Q: What is the target?

A: It is a protein from Rhodobacterales containing a C-type lysozyme inhibitor domain. The binder is an antibody Fv. None of these designs has been made or tested, and all structures and binding effects are predictions.

Q: The target sequence is: MLRMLTTCLTLIAPAAWAQCQNGPELFSCSFSDGKKAVHICHDGERYSYAYGRLGNTPDLFLQRGLDEIHFTPWNGIGRSYWEEVQFFNNSVTYKINFNVDRMQGDDAEPEGQLSVHEGDERLALLICDAGSVRVNFTPLANAWYDAGF

The starting heavy-chain and light-chain sequences are: VH: DVQLQESGPSLVKPSQTLSLTCSVTGDSKRNPLWSWIRKFPGNRLEYMGFVYQSVPLVYNPSLKSRISITRDTSKNQYYLDLNSVTTEDTATYYCANDLGEYWGQGTLVTVSA VL: DIVLTQSPATLSVTPGNSVSLSCRASQSVDDALHWYQQKSHESPRLLIKYATSLESGIPSRFSGSGSGTDFTLSINSVETEDFGMYFCQQEGNPPLTFGGGTKLEIK

Co-folded model of the target and the binder:
């Protein structure tokens, strides 16, 4: 009696992170003429931050619950509306924000940036490539408001 | 082209809730800020409040206890509820975006017994 | 609340002449003042944003000036389509408020 146990292990190689899986994309942009990118996603329970060369394993990948990030909604005042989300990795804070100049009307394009801080010291500032910002913080803003933060 | 259309009752009895809908079509840029403004008889305009990203961010304090502005993103609709209306709430009601780059046609609401 | 006082209440003009409409704020609103036009049976139309910036699609005969408490909307060579109501609105200090309006009418 021949026993033949064929275990077919399908190795799922890490896909290049080009878009969010199983949830909305909250923010993305490119840096350095498309060489680097950042993506912020929500997969129903957790928020992710991915930074690195598009198509490669991220240089940095963070996953956090709503109570482990900080969101700053626009306060309703001023010429630009802007919002910011912060991710934390030990003592380092990654701040992703955008602004929109309300005077530009239908021509308005969001401007975005990523800054890296340790305490009060800014370690890096990366400006998104023009035209590369995609942002929809609405689901995060709603969750933040509903949670009472 | 962005188009806004107000809809709802034209006659409401005192003490009832006035409920209006603003329907938005053609908004490919997904404008995040939407307002309700009303015009009283005699050409006086009043800014009622706005919602930013589905969150009501600013209400006129004279209305704060009575007003609710909400959004249904799946229908691209914005709602005004004004509780406990009186004849002084008789006005033409407009929805508008952000700085008022786009306005609805306006809907006259009369509050009378 | 910031009160915006518009003057004159009514301005009669012959087409082809130029006019200036005044809006005075009870407190400084810096440059956070906007101008709207409303013709009979129409919705308001944005003309000028942040005191001086002409909205896309608005004729260049319209211009705005001022800052702080004193603001002016100017119309060079008024055309027949320009008659109607003009409102200023501030967003420098909540609540957002409108002026009482100026009626521009044919002389």
């Amino acid at each position: 009696m021949l026993r033949m146990l064929t275990t077919c292990l399908t190795l799922i190689a890490p896909a290049a992170w080009a878009q969010c899986q199983n949830g909305p994309e909250l923010f993305s942009c490119s840096f350095s003429d498309g060489k680097k990118a950042v993506h912020i996603c929500h997969d129903g329970e957790r928020y992710s931050y991915a930074y690195g060369r598009l198509g490669n394993t991220p240089d940095l990948f963070l996953q956090r619950g709503l109570d482990e990030i900080h969101f700053t909604p626009w306060n309703g005042i001023g010429r630009s509306y802007w919002e910011e989300v912060q991710f934390f990795n030990n003592s380092v804070t990654y701040k992703i924000n955008f602004n929109v100049d309300r005077m530009q009307g239908d021509d308005a394009e969001p401007e975005g940036q990523l800054s890296v801080h340790e305490g009060d010291e800014r370690l890096a500032l990366l400006i998104c490539d023009a035209g590369s910002v995609r942002v929809n913080f609405t689901p995060l803003a709603n969750a933040w408001y509903d949670a009472g933060f | 082209d962005v188009q806004l259309q107000e809809s709802g009752p034209s006659l409401v009895k005192p003490s009832q809730t006035l409920s209006l809908t603003c329907s938005v079509t053609g908004d490919s840029k997904r404008n995040p800020l939407w307002s309700w403004i009303r015009k009283f008889p005699g050409n006086r305009l009043e800014y009622m409040g706005f919602v930013y990203q589905s969150v009501p961010l600013v209400y006129n304090p004279s209305l704060k206890s009575r007003i609710s502005i909400t959004r249904d993103t799946s229908k691209n609709q914005y709602y005004l509820d004004l509780n406990s209306v009186t004849t002084e709430d008789t006005a033409t009601y407009y929805c508008a975006n952000d700085l008022g780059e786009y306005w609805g046609q306006g809907t006259l609401v009369t509050v009378s017994a | 609340d910031i009160v915006l006082t518009q003057s004159p209440a009514t301005l009669s003009v012959t087409p082809g002449n130029s006019v200036s409409l005044s809006c005075r704020a009870s407190q400084s609103v810096d440059d956070a003042l906007h101008w709207y036009q409303q013709k009979s049976h129409e919705s308001p139309r944005l003309l000028i944003k942040y005191a001086t910036s002409l909205e896309s699609g608005i004729p260049s005969r319209f211009s705005g000036s001022g800052s702080g408490t004193d603001f002016t909307l100017s119309i060079n060579s008024v055309e027949t389509e320009d008659f109607g109501m003009y409102f200023c609105q501030q967003e420098g200090n909540p609540p957002l408020t409108f002026g009482g309006g100026t009626k521009l009418e044919i002389k």

Where does the antibody sit, numbering each chain sequentially?

A: It is modelled against the target's loop around Trp74, the strand bearing Tyr81 and Glu83, the stretch from Arg102 to Glu109, and the helix running through Thr138 and Tyr145. Each design is compared with the parent sequence, meaning the best one so far.

Q: Would heavy-chain P32L/L57T be a stronger or a weaker candidate for binding the target?

A: Weaker, by prediction. In CDR-H1, Leu32 rests against the target's Tyr81 as proline did, but the small, polar Thr57 gives up leucine's contact with target Trp74. The antibody also shifts. Heavy-chain Ser54 takes over from Gln53 in hydrogen bonding to target Glu83, and Val55 meets target Pro73, while Tyr52 leaves Glu83 and Gln53 loses its bond to the target's Thr138 backbone. Poorer cover for Trp74 may matter, but either mutation could be responsible.

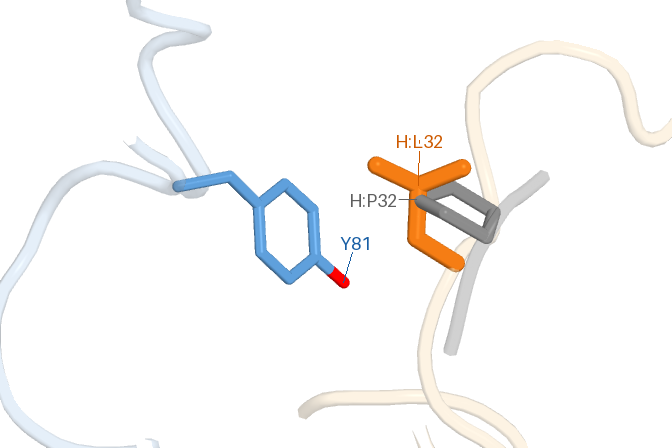
Heavy-chain P32L beside Tyr81, with the old side chain in gray, the new one in orange and target residues in blue. Each close-up shows one of several predicted models, with close polar atoms joined by dashes; a bond that most other predictions lack is treated as absent in the text.

Q: How should heavy-chain K29T with light-chain E91L rank against the parent sequence?

A: Far below it in predicted binding. Heavy-chain Lys29 forms a salt bridge with target Glu109 and a hydrogen bond to the backbone of Asp106, whereas threonine makes no lasting contact. Light-chain Glu91, in CDR-L3, pairs with target Arg102, while leucine only grazes Ile77 and Gly78. Heavy-chain Tyr52 gains a hydrogen bond to target Glu83. The lost charge pairs probably outweigh that gain, though this design cannot apportion the cost.

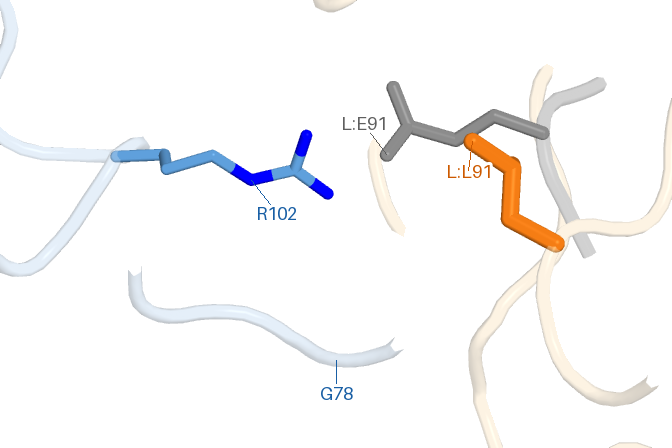
Light-chain E91L with target Gly78 and Arg102.

Q: After light-chain K49F/S53D, does binding go down?

A: Yes, it is predicted to fall. Framework Lys49 lies against target Met103 and hydrogen bonds to its backbone. Phenylalanine keeps the packing but has no side-chain donor. In CDR-L2, Ser53 hardly reaches Met103, and aspartate there forms a salt bridge with target Arg79. An exposed charge pair may be worth little, but the separate effects are unknown.

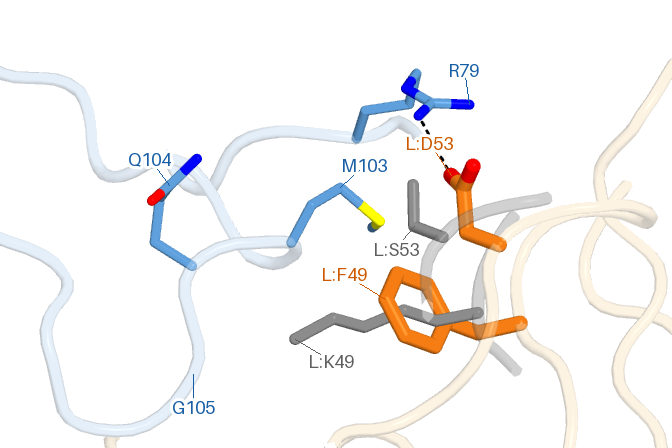
Light-chain K49F/S53D near target Arg79, Met103, Gln104 and Gly105.

Q: Does light-chain E91F retain less affinity than the parent sequence?

A: Yes, its predicted affinity is much lower, and the complex cannot be modelled reliably. Phenylalanine removes the carboxylate that pairs with target Arg102. An aromatic ring can sometimes stack on arginine, but here it appears to be a poor substitute for a negative charge.

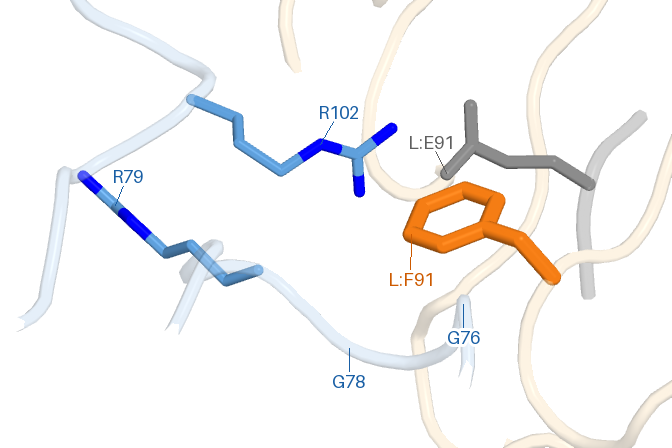
Light-chain E91F with target Gly76, Gly78, Arg79 and Arg102.

Q: Does heavy-chain L33W show enhanced affinity?

A: No, the computed affinity is greatly diminished. Leu33 in CDR-H1 sits against target Trp74, as do heavy-chain Phe50, Tyr52 and Leu57. With tryptophan there is no dependable binding arrangement to inspect. A plausible explanation is that its large ring crowds an already well-filled space.

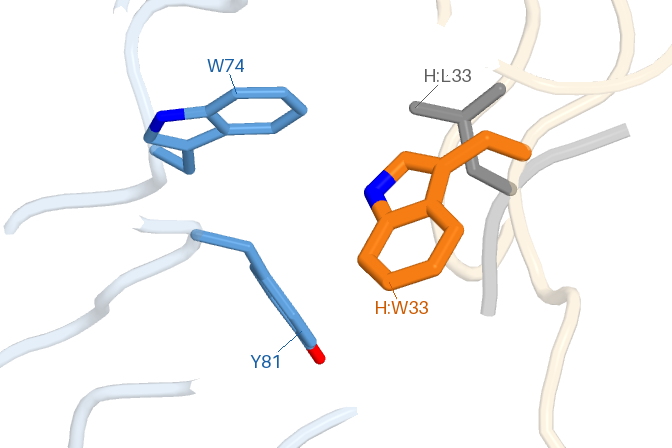
Heavy-chain L33W beside target Trp74 and Tyr81.

Q: Is heavy-chain P32T with light-chain E91D a stronger or a weaker candidate?

A: The prediction is weaker. Heavy-chain Thr32 loses proline's contact with target Tyr81. Light-chain Asp91, although shorter than glutamate, still forms the salt bridge with target Arg102. Keeping the charge may explain why the drop is milder than with the nonpolar replacements at 91. The remaining loss could come from either chain.

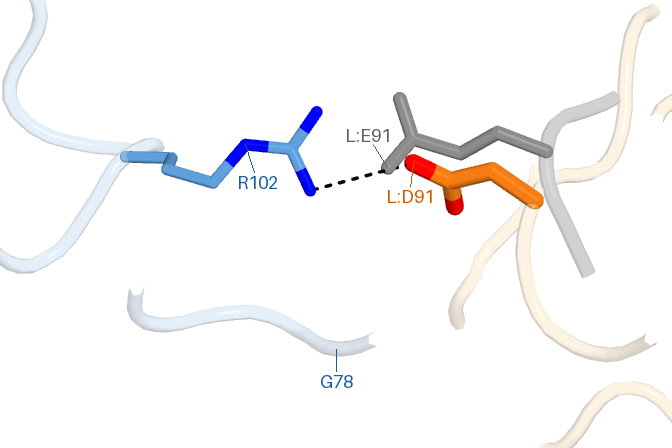
Light-chain E91D with target Gly78 and Arg102.

Q: Where does heavy-chain P32W/S54E rank against the parent sequence?

A: Below it in modelled binding. Despite its size, Trp32 finds no stable contact to replace proline's with target Tyr81. In CDR-H2, Ser54 only brushes target Thr138 and Asn142, while the longer glutamate lies against the former and hydrogen bonds to the latter. Heavy-chain Arg30 also gains a bond to the target's Ala108 backbone. These additions may fail to offset losing proline, though neither mutation is isolated.

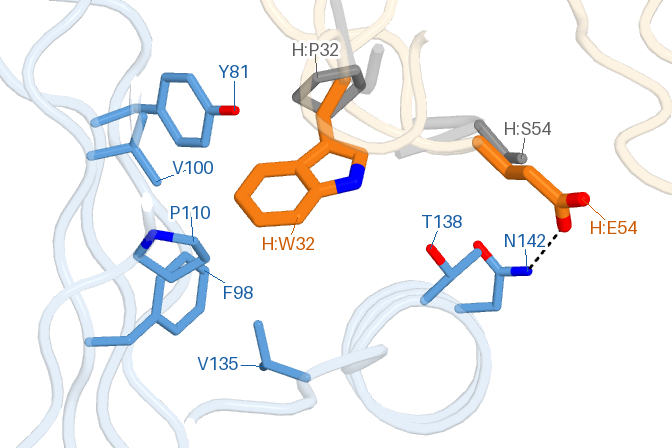
Heavy-chain P32W/S54E amid target residues including Tyr81, Phe98, Thr138 and Asn142.

Q: Does binding go down after heavy-chain P32S/Y102P?

A: Yes, steeply, according to the prediction. In the parent sequence, Pro32 touches target Tyr81, and Tyr102 in CDR-H3 hydrogen bonds to target Asp106. The variant has no trustworthy placement, so its contacts are unknown. Proline lacks tyrosine's hydroxyl, and removing a proline from one loop while adding one to another could reshape both.

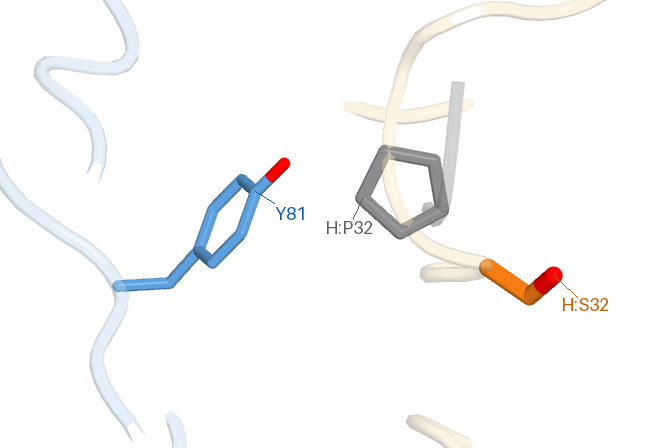
Heavy-chain P32S beside target Tyr81.

Q: Does heavy-chain V55K retain less affinity?

A: No, it is expected to retain about the same. Val55 in CDR-H2 nestles against Ala141 and Tyr145 on the target helix. Lysine keeps only the Tyr145 contact, presumably through its hydrocarbon stem, and its charge finds no partner. Light-chain Ser53 also settles against target Met103. Position 55 seems to tolerate a long, basic side chain, but the parent sequence stays unchanged.

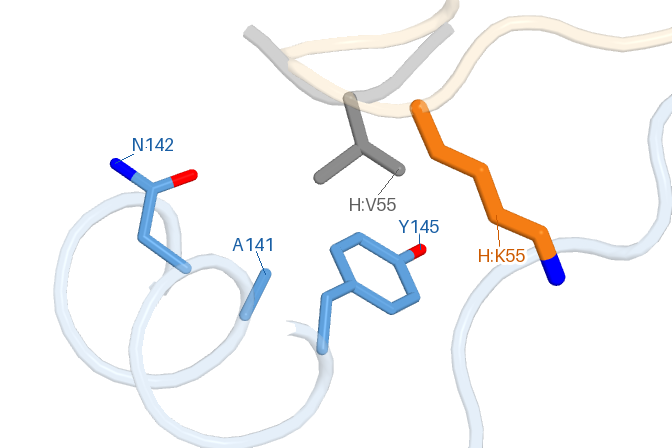
Heavy-chain V55K with target Ala141, Asn142 and Tyr145.

Q: Does light-chain K49R enhance affinity?

A: No, predicted affinity is diminished. Arginine still leans on target Met103, but the backbone hydrogen bond moves from Met103 to Arg102. Light-chain Ser53 gains contact with Met103, while heavy-chain Gln53 loses its bond to the target's Thr138 backbone. The broader arginine tip may disturb the fit slightly, though these contacts do not clearly explain the decline.

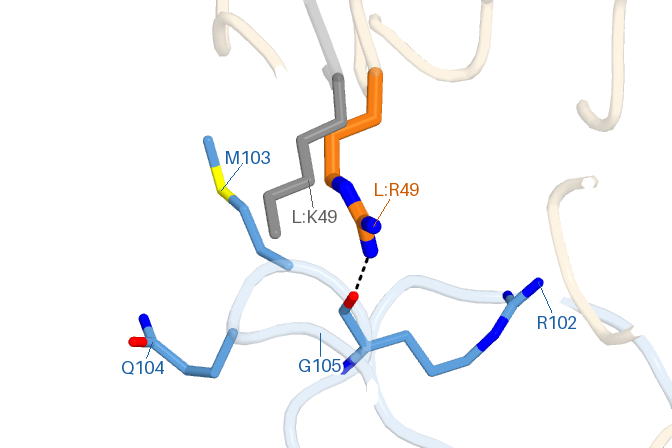
Light-chain K49R beside target Arg102, Met103, Gln104 and Gly105.

Q: Would heavy-chain E101R be a stronger or a weaker candidate?

A: Stronger, the prediction suggests. Glu101 in CDR-H3 only skims target Arg102 and Gly105. Arginine hydrogen bonds to the backbone of Arg102 and Met103 and lies against Gly105. It can donate hydrogen bonds to carbonyl oxygens, which glutamate cannot, and that probably suits this end of the helix. Light-chain Lys49 gives up its own bond to Met103 in the exchange. E101R is carried forward into the parent sequence.

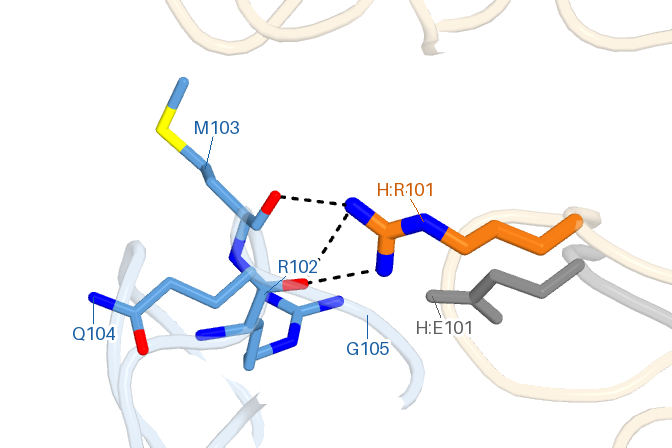
Heavy-chain E101R with target Arg102, Met103, Gln104 and Gly105.

Q: How does light-chain E91L rank against this new parent sequence?

A: Far below it in computed binding, with no credible model of the complex. Leucine cannot supply glutamate's salt bridge to target Arg102. Here the mutation stands alone, so it is enough to cause a large drop without heavy-chain K29T.

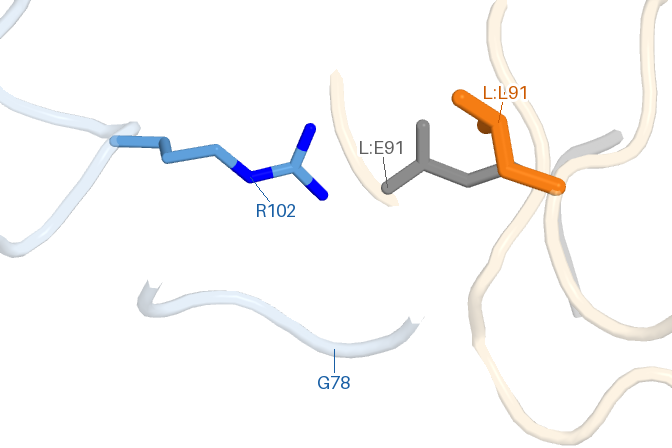
Light-chain E91L near target Gly78 and Arg102.

Q: Does binding go down with light-chain E91F on the same parent sequence?

A: Yes, a sharp fall is predicted, and again the antibody's position is uncertain. Heavy-chain Arg101 does not make up for the missing glutamate. That fits their different roles, since Arg101 holds the backbone of target Arg102, whereas light-chain Glu91 balances the charge on its side chain.

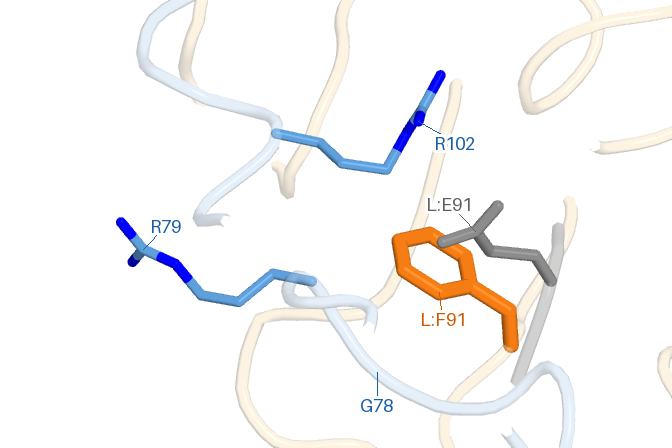
Light-chain E91F near target Gly78, Arg79 and Arg102.

Q: Does heavy-chain V55R with light-chain P94K retain less affinity?

A: No, it is predicted to hold more. Heavy-chain Arg55 keeps valine's contact with target Ala141 and leaves Tyr145. It now forms a salt bridge with Glu83, and both touches and hydrogen bonds to Thr138. In CDR-L3, Lys94 preserves proline's contact with target Ile77 and adds a hydrogen bond to the Asn75 backbone.

Elsewhere, heavy-chain Lys29 and Asn31 gain contacts with target Asp106, and light-chain Tyr50 bonds to the target's Arg79 backbone. Heavy-chain Tyr52 and Gln53 stop packing against target Glu83 and Thr138, respectively. Arginine's forked tip may reach partners that lysine at 55 does not, but the gain belongs to the pair of mutations. Both are kept.

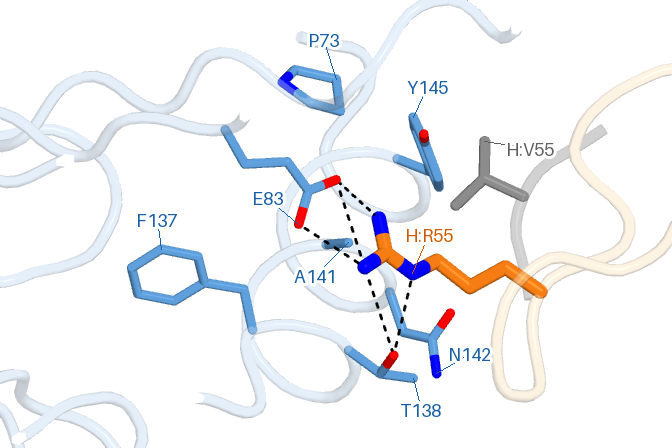
Heavy-chain V55R among target residues including Glu83, Thr138, Ala141 and Tyr145.

Q: Which design is best overall?

A: The one combining heavy-chain V55R/E101R with light-chain P94K. Its predicted binding is far better than that of the starting antibody, and its interface is modelled with confidence.

Its sequences are: VH: DVQLQESGPSLVKPSQTLSLTCSVTGDSKRNPLWSWIRKFPGNRLEYMGFVYQSRPLVYNPSLKSRISITRDTSKNQYYLDLNSVTTEDTATYYCANDLGRYWGQGTLVTVSA VL: DIVLTQSPATLSVTPGNSVSLSCRASQSVDDALHWYQQKSHESPRLLIKYATSLESGIPSRFSGSGSGTDFTLSINSVETEDFGMYFCQQEGNKPLTFGGGTKLEIK

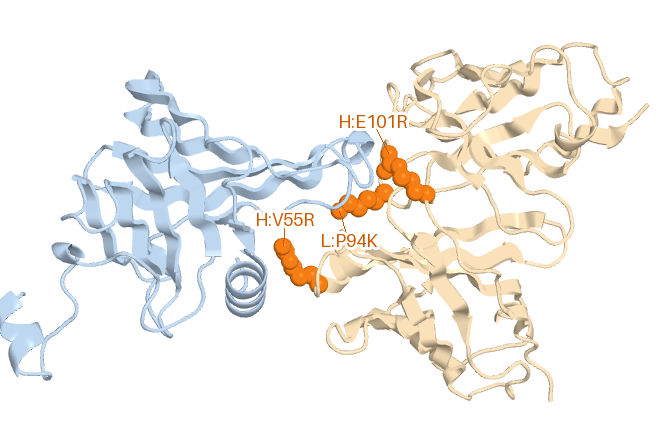
The whole final complex, with the target in pale blue, the antibody in pale orange and the side chains that differ from the start as orange spheres.

Q: What does this target want from a binder?

A: The predictions favor acidic partners for target Arg102, most clearly at light-chain position 91, with heavy-chain Asp98 also pairing with it. They favor a close nonpolar fit around target Trp74 and Tyr81, supplied by heavy-chain Pro32, Leu33, Phe50, Tyr52 and Leu57. Every design replacing Pro32 fares worse, although each also carries another mutation.

Around that core, they favor long, basic hydrogen-bond donors. Heavy-chain Arg101 serves the target backbone at Arg102 and Met103, while heavy-chain Arg55 and light-chain Lys94, supported only as a pair, reach target Glu83 and the Asn75 loop. Heavy-chain Tyr102 supplies a hydrogen bond to target Asp106.

The predictions argue against leucine or phenylalanine at light-chain 91, tryptophan at heavy-chain 33, and exchanging light-chain Lys49 for arginine. Added positive charge seems most useful where it meets a target carboxylate or backbone oxygen that is not already well served.